The target is a CoA-binding domain-containing protein from Methanohalophilus. Its site is a largely helical surface with adjoining loops, mixing hydrophobic and polar side chains.

Target sequence: MDNEREDFWEKQSFVVITDNTKPAMKYTIDELTKRGKEVYIFDLSTNPDKGDIKSLDDIPDNVENAVLGITTSDPADFVQSLKTRGCSNFWIHWRTETPGIEEMRDSDIQIIKGKCPMMYLGKDFSIHGLHRSIAKFTGKY

The binder is an 81-residue minibinder that presents a sheet and a helix to this site.

Starting sequence: EKVIRFRKGDRELEIRFLEEDGKIVIRVTFKRNGRKRTFEVYRDRMKIFDNDNKLIAELEIDEEDFEELYNFVEDLAKENQ

This is the structural model for those sequences.
Amino acid sequence: MDNEREDFWEKQSFVVITDNTKPAMKYTIDELTKRGKEVYIFDLSTNPDKGDIKSLDDIPDNVENAVLGITTSDPADFVQSLKTRGCSNFWIHWRTETPGIEEMRDSDIQIIKGKCPMMYLGKDFSIHGLHRSIAKFTGKY
Amino acid sequence: EKVIRFRKGDRELEIRFLEEDGKIVIRVTFKRNGRKRTFEVYRDRMKIFDNDNKLIAELEIDEEDFEELYNFVEDLAKENQ
């Protein structure tokens, strides 16, 4: 009915799972921060930033939306863990889907896949804005 | 050369696949009421042209973003066959 992908980005708090293999994750974090959102970053690399969370247990109970952009682990494992923490809406970054994600059947959660967060978050004057404009014109947004 | 065209009322979208030095270039033109904006997308940059075909911006892009756009418009081309 409504555009659920737009609605995903209207929340105030997000957990972001990254391993620094997808540049879009940094752009996503930067844009959400710029918009004044609460962003809880779990960085799987060996050198996380000082402000990043060290455990999924550090995520507040009121965070419903998770953004996953990892290639070094199966995101399906994180979806299960985050669901137990209270997350119900999951964005799997374009080209990071695994069989575990594709086979997942759980009516209690929403999984958005096949799209880059920057299609929705990117500025109009950029390649992401161009992609978005074409998608809107052609009914693929 | 592959060309895809869409029309919605007074708006038009044209996507053209071109080749320059053996490399794919995607040209996207939006038109409305006789005015246009053109984007030429290369693997490492995007050029933006105004209604008079004057270059108004040249932006560096990641190859991953080019590939995402390419795959998207290639699928559009298949759907219009």

Every structure and binding effect we discuss is inferred by computation, not observed. Each mutant is made from the running best and compared with it. Edits are always in the binder, and residues numbered above 81 are always the target's.

## Mutant 1

E67R with E68M, both in the helix, is neither favored nor disfavored by the calculation. Position 67 gives up only a glancing touch on target W94. M68 keeps H131 but leaves W94 and C116, so those contacts seem dispensable here.

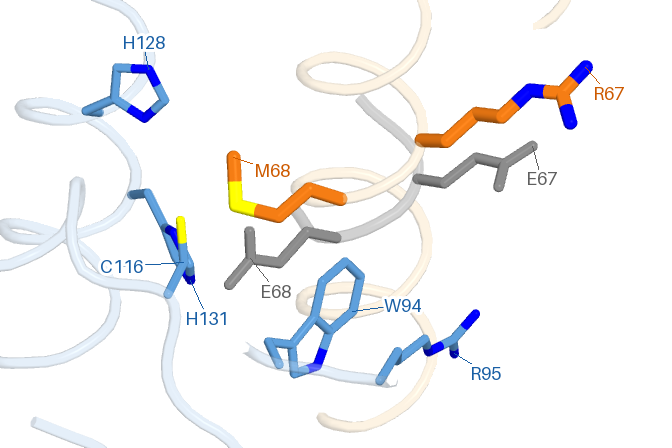
E68M and E67R near W94, C116 and H131, with old side chains gray, new ones orange and target residues blue. Here and below, any dashes link polar atoms that lie close in one sampled model; the text goes by what most predictions agree on, which may be fewer bonds.

## Mutant 2

For L13Q and L69I, the calculation has no preference. Q13, on the second strand, still lies against I134 and F137. In the helix, I69 adds L130 and I134 to leucine's I127 and H131, without a net gain.

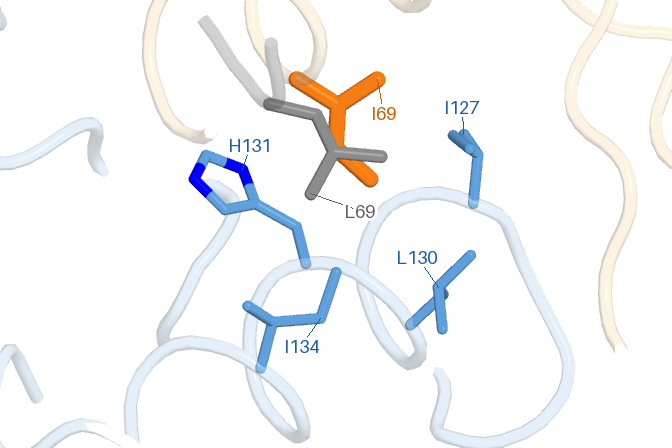
L69I beside target I127, L130, H131 and I134.

## Mutant 3

E12T plus E68D also comes out even. Position 12 only grazes F137 either way, and the shorter D68 keeps W94 while losing C116 and H131. We still hold the starting design.

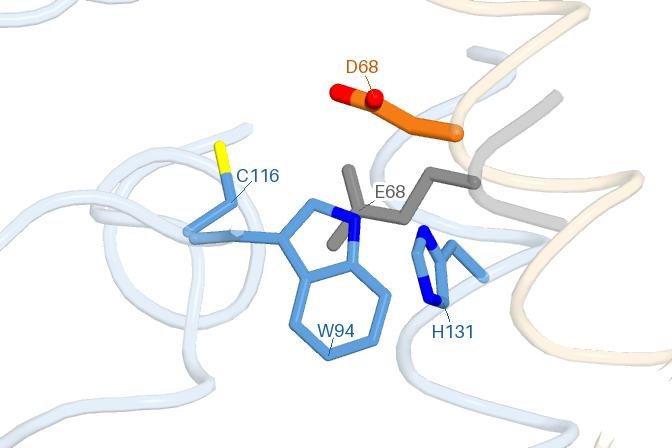
E68D with target W94, C116 and H131.

## Mutant 4

D65Y with L69F is favored by the calculation and becomes the running best. Y65 keeps aspartate's packing on I127 and H128 and its hydrogen bond to H128, adding packing on target Y27 and M118 and a hydrogen bond to H131. One helical turn along, F69 extends to L130 and I134. The rings plausibly fill the site better, though we cannot divide the credit.

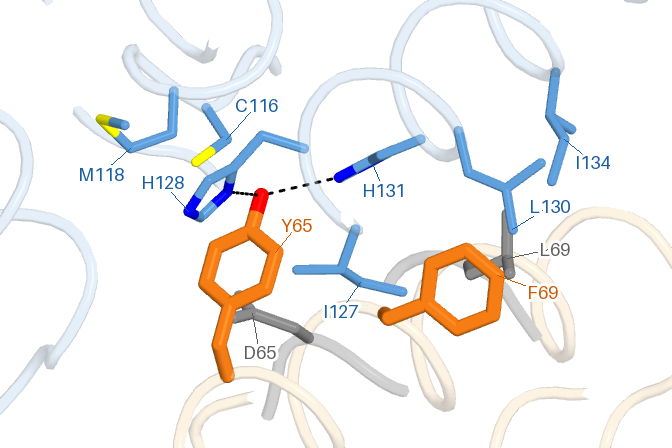
D65Y and L69F among target M118, I127, H128, L130, H131 and I134.

## Mutant 5

The calculation disfavors F30Y with L59T. On the third strand, Y30 gains hydrogen bonds to S133 and the I134 backbone but leaves L130. T59, on the sixth, lets go of F125. The new bonds apparently cannot make up for lost hydrophobic packing.

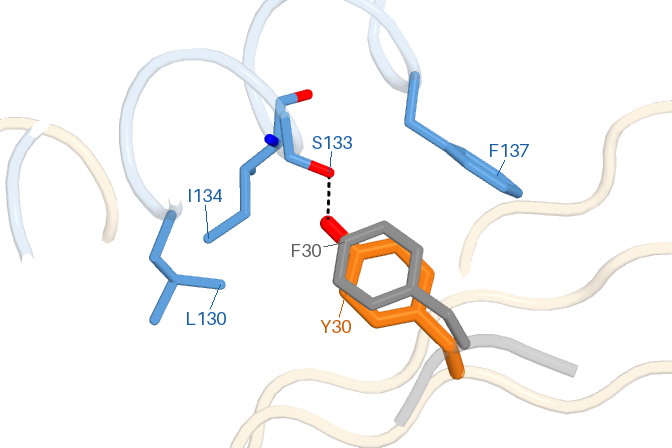
F30Y with target L130, S133, I134 and F137.

## Mutant 6

L13W and F39M are strongly disfavored by the calculation. In the sheet, L13 had covered I134 and F137, and F39 had covered L130. Tryptophan may be too bulky, but the mutant cannot be reliably placed on the target, so we have no new contacts to judge by.

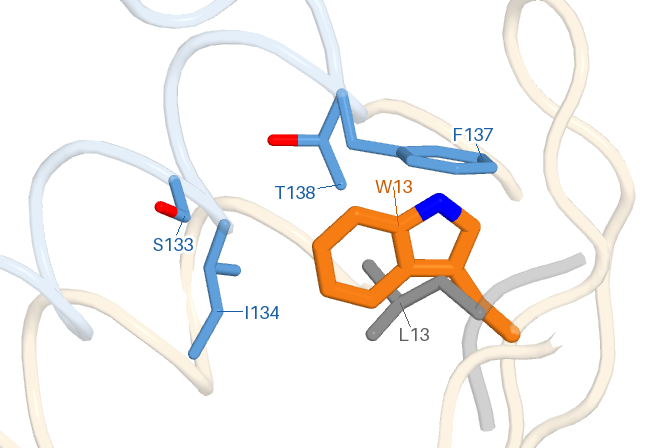
L13W, overlaid on the earlier design's pose, near target I134 and F137.

## Mutant 7

F6N with V28L is neutral in the calculation. N6, on the first strand, keeps F137 and loses T138, while L28, on the third, keeps I134 and loses L130. Both positions seem to have some latitude.

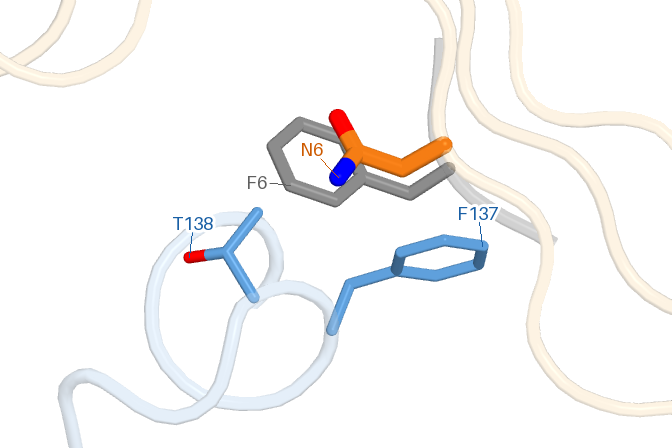
F6N beside target F137 and T138.

## Mutant 8

E12F with D62K is heavily disfavored by the calculation. Position 12 remains peripheral. In the loop before the helix, D62 had packed against and hydrogen-bonded to target Y27, which lysine hardly reaches. Binder Y65 also loses its bonds to H128 and H131. Reversing the charge may unsettle this polar corner.

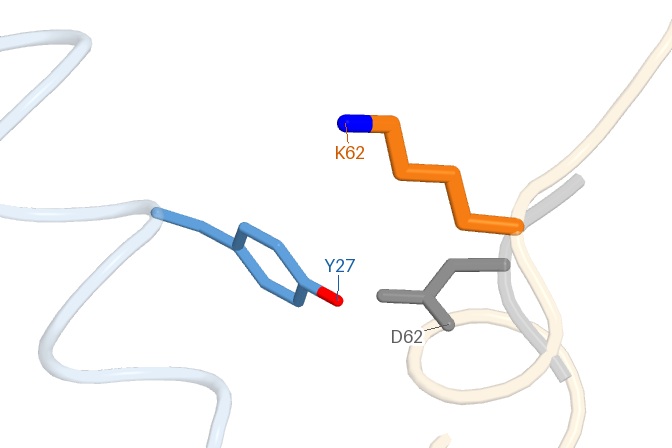
D62K next to target Y27.

## Mutant 9

E68D together with F72Y is disfavored by the calculation. D68 swings from W94 to target P23 and a salt bridge with target K22. Y72 keeps W94 and H131 but loses I134, A135 and K140. Since E68D was tolerated earlier, the added hydroxyl is the likelier problem.

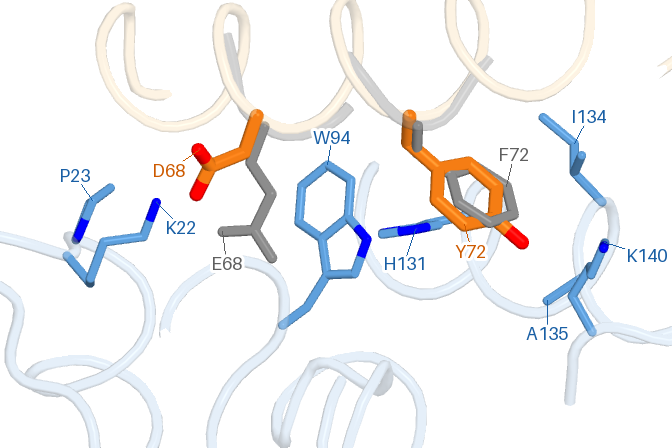
F72Y and E68D with target K22, P23, W94, H131, I134, A135 and K140.

## Mutant 10

The calculation disfavors E64G with Y65D. Glycine drops the contact with target P23 and may loosen the helix. D65 still bonds to H128 but loses M118 and the bond to H131. This suggests that the tyrosine contributes, although the glycine clouds the comparison.

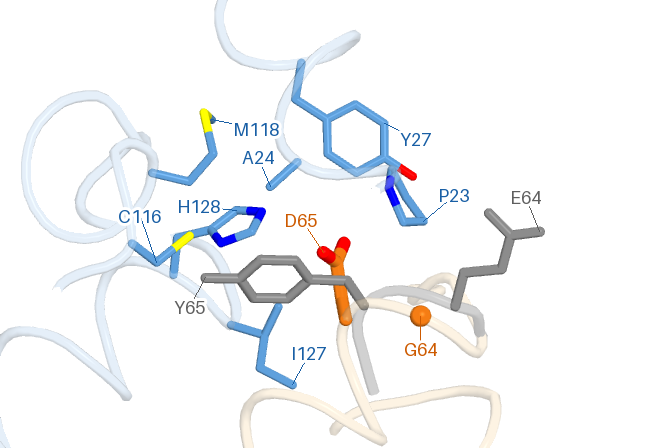
Y65D and E64G near target P23, Y27, M118, I127 and H128.

## Mutant 11

I61V with D62E, both in the loop, is favored by the calculation, and we carry both forward. V61 stays on I127. E62 still packs on target Y27 but moves its hydrogen bond to H128, which it also lies against. Binder Y65 gives up its own bond to H128 and gains C116. Glutamate's extra reach is a plausible cause, though it is not isolated.

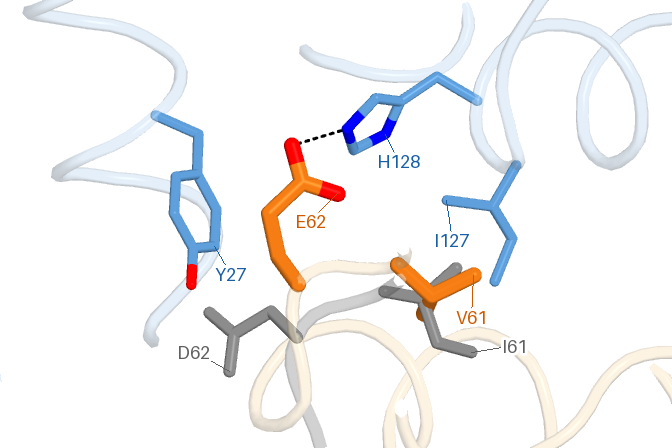
D62E and I61V with target Y27, I127 and H128.

## Mutant 12

E62Q and F69H are sharply disfavored by the calculation. The uncharged Q62 keeps target Y27 but loses H128. H69 holds only I127, abandoning L130, H131 and I134, as we might expect of a polar ring in a hydrophobic patch. Either loss could matter.

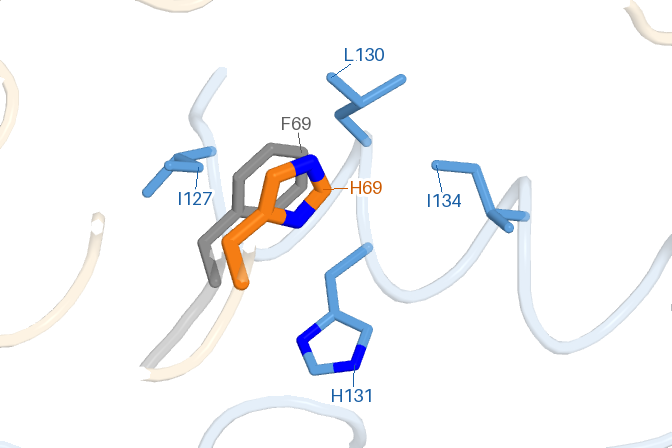
F69H with target I127, L130, H131 and I134.

## Mutant 13

The calculation is indifferent to E12R with R32D. Both reverse a charge in the sheet, but position 12 only brushes F137 and position 32 has no lasting target contact, which probably explains the tolerance.

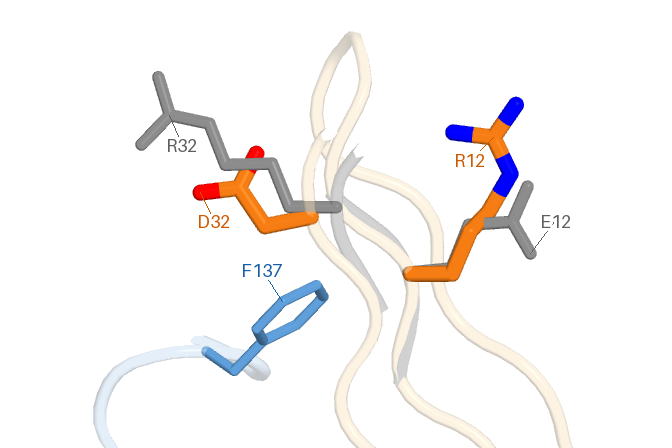
E12R and R32D, with target F137.

## Mutant 14

L59Y with F72R is strongly disfavored by the calculation. Y59 stays on F125, but binder I48 and A57 come off it. R72 loses I134, A135 and K140, just as tyrosine did. Positive charge probably sits poorly by that hydrophobic surface and lysine.

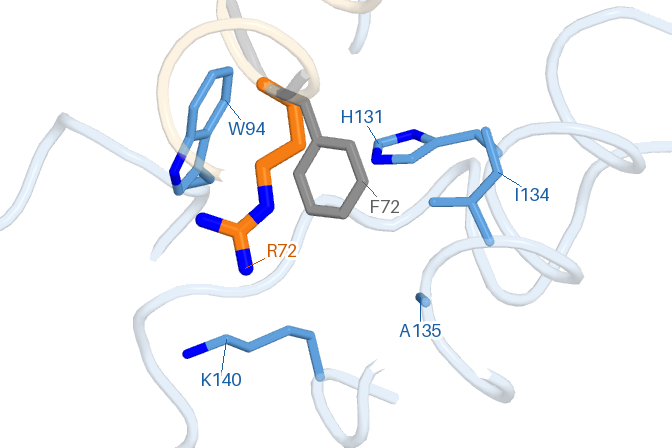
F72R with target W94, H131, I134, A135 and K140.

## Mutant 15

The calculation heavily disfavors F39Q plus F69T. Q39 still meets L130, now with a polar side chain. T69 merely skims I127, leaving L130, H131 and I134, and binder E62 loses its bond to H128. Threonine seems too small and polar to replace the ring, though Q39 may share the cost.

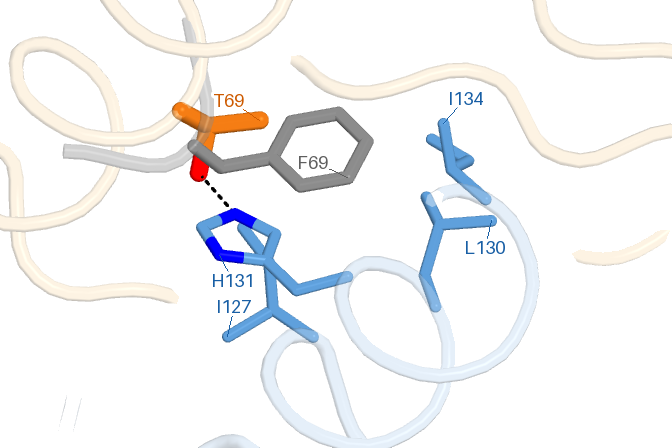
F69T beside target I127, L130, H131 and I134.

## Mutant 16

F30S with E62N is disfavored by a wide margin. Serine loses phenylalanine's hold on L130, S133 and F137. N62 leaves H128 and scarcely meets target Y27. Shortening both side chains thins the modelled interface in separate places.

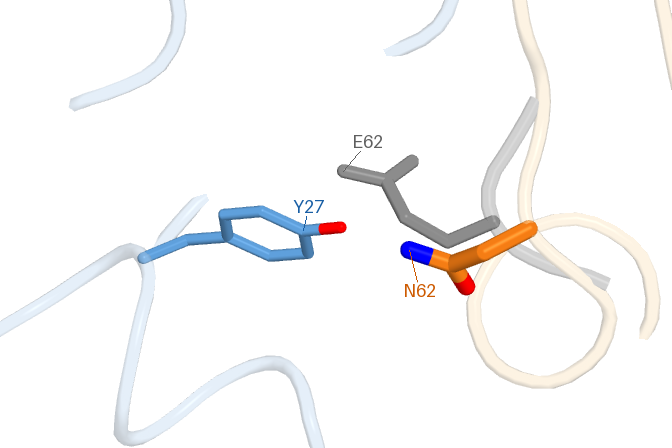
E62N near target Y27, with the old binder overlaid on the new pose.

## Mutant 17

E12F with E62L is strongly disfavored by the calculation. F12 is again marginal. L62 rests on target Y27 but cannot hydrogen-bond to H128, and binder E64 loses its salt bridge with target K26. The contacts point to position 62, although E12F is never tested alone.

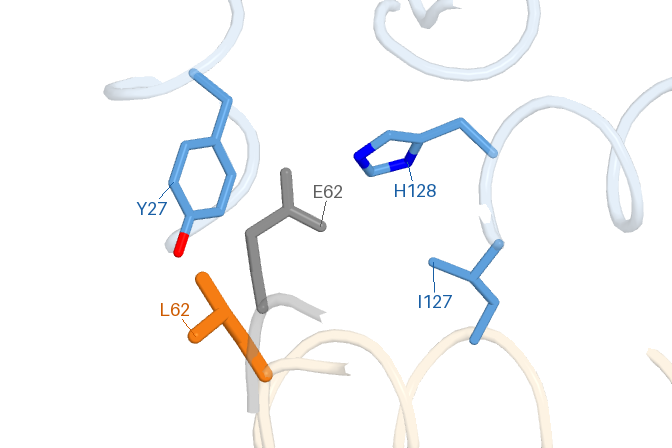
E62L with target Y27, I127 and H128.

## Mutant 18

The calculation sharply disfavors V41Y with E62Y. On the fourth strand, Y41 packs on I127, which valine only grazed. Y62 keeps target Y27 but loses H128, and the salt bridge from binder E64 to target K26 disappears. Added bulk does not appear to substitute for the acid.

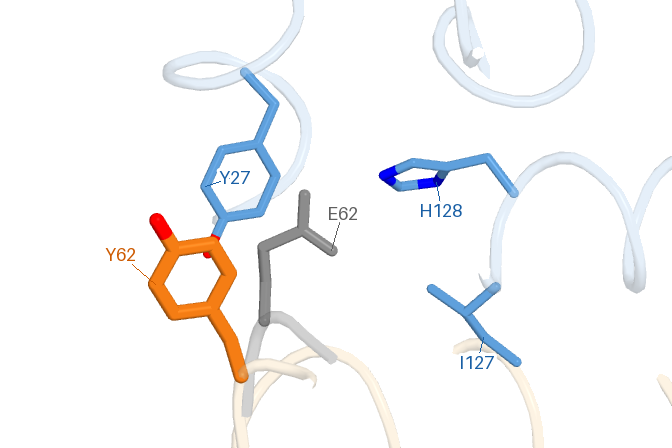
E62Y with target Y27, I127 and H128.

## Mutant 19

F6L with M46I is neither favored nor disfavored. L6 keeps F137 without T138, and I46, on the fifth strand, keeps I127 without S126 or L130. These smaller hydrophobic residues seem sufficient, and the running best stands.

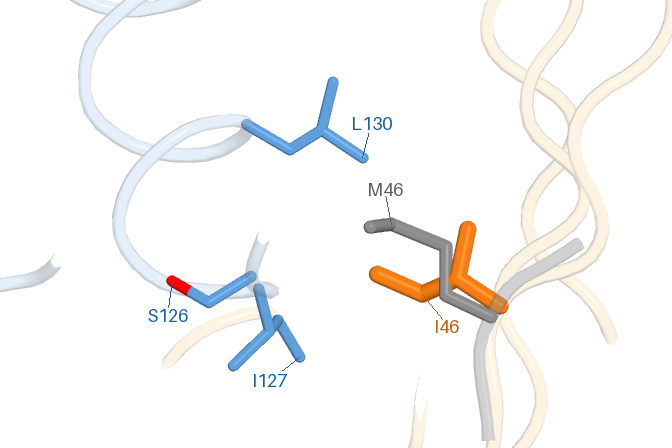
M46I beside target S126, I127 and L130.

## What the target wants

The best design overall is mutant 11, carrying I61V, D62E, D65Y and L69F. The calculation strongly favors it over the start and is confident in its interface.

Final sequence: EKVIRFRKGDRELEIRFLEEDGKIVIRVTFKRNGRKRTFEVYRDRMKIFDNDNKLIAELEVEEEYFEEFYNFVEDLAKENQ

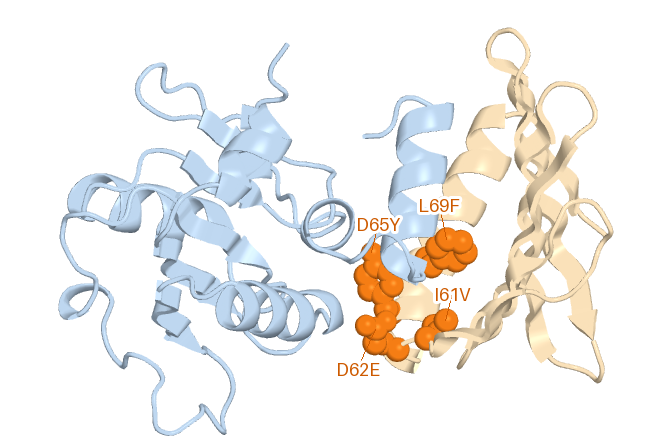
The final complex, with the target pale blue, the binder pale orange and side chains that differ from the start as orange spheres.

The predictions favor a core of aromatic residues along the binder's helix. Y65 packs between target Y27, M118 and I127 and hydrogen-bonds to H131. F69 covers I127, L130 and I134, while F72 spans W94, I134 and A135. In the preceding loop they favor an acid at 62, best as a glutamate reaching H128, beside a small hydrophobic residue at 61. In the sheet, they support keeping F30 and F39 over L130, and L59 on F125. Binder positions 6, 32, 67 and 68 look more forgiving.

Because the edits came in pairs, the warnings are inferences. The predictions argue against losing the acid at 62, putting polar residues at 69, adding a hydroxyl or charge at 72, altering the ring at 30, or combining tryptophan at 13 with methionine at 39.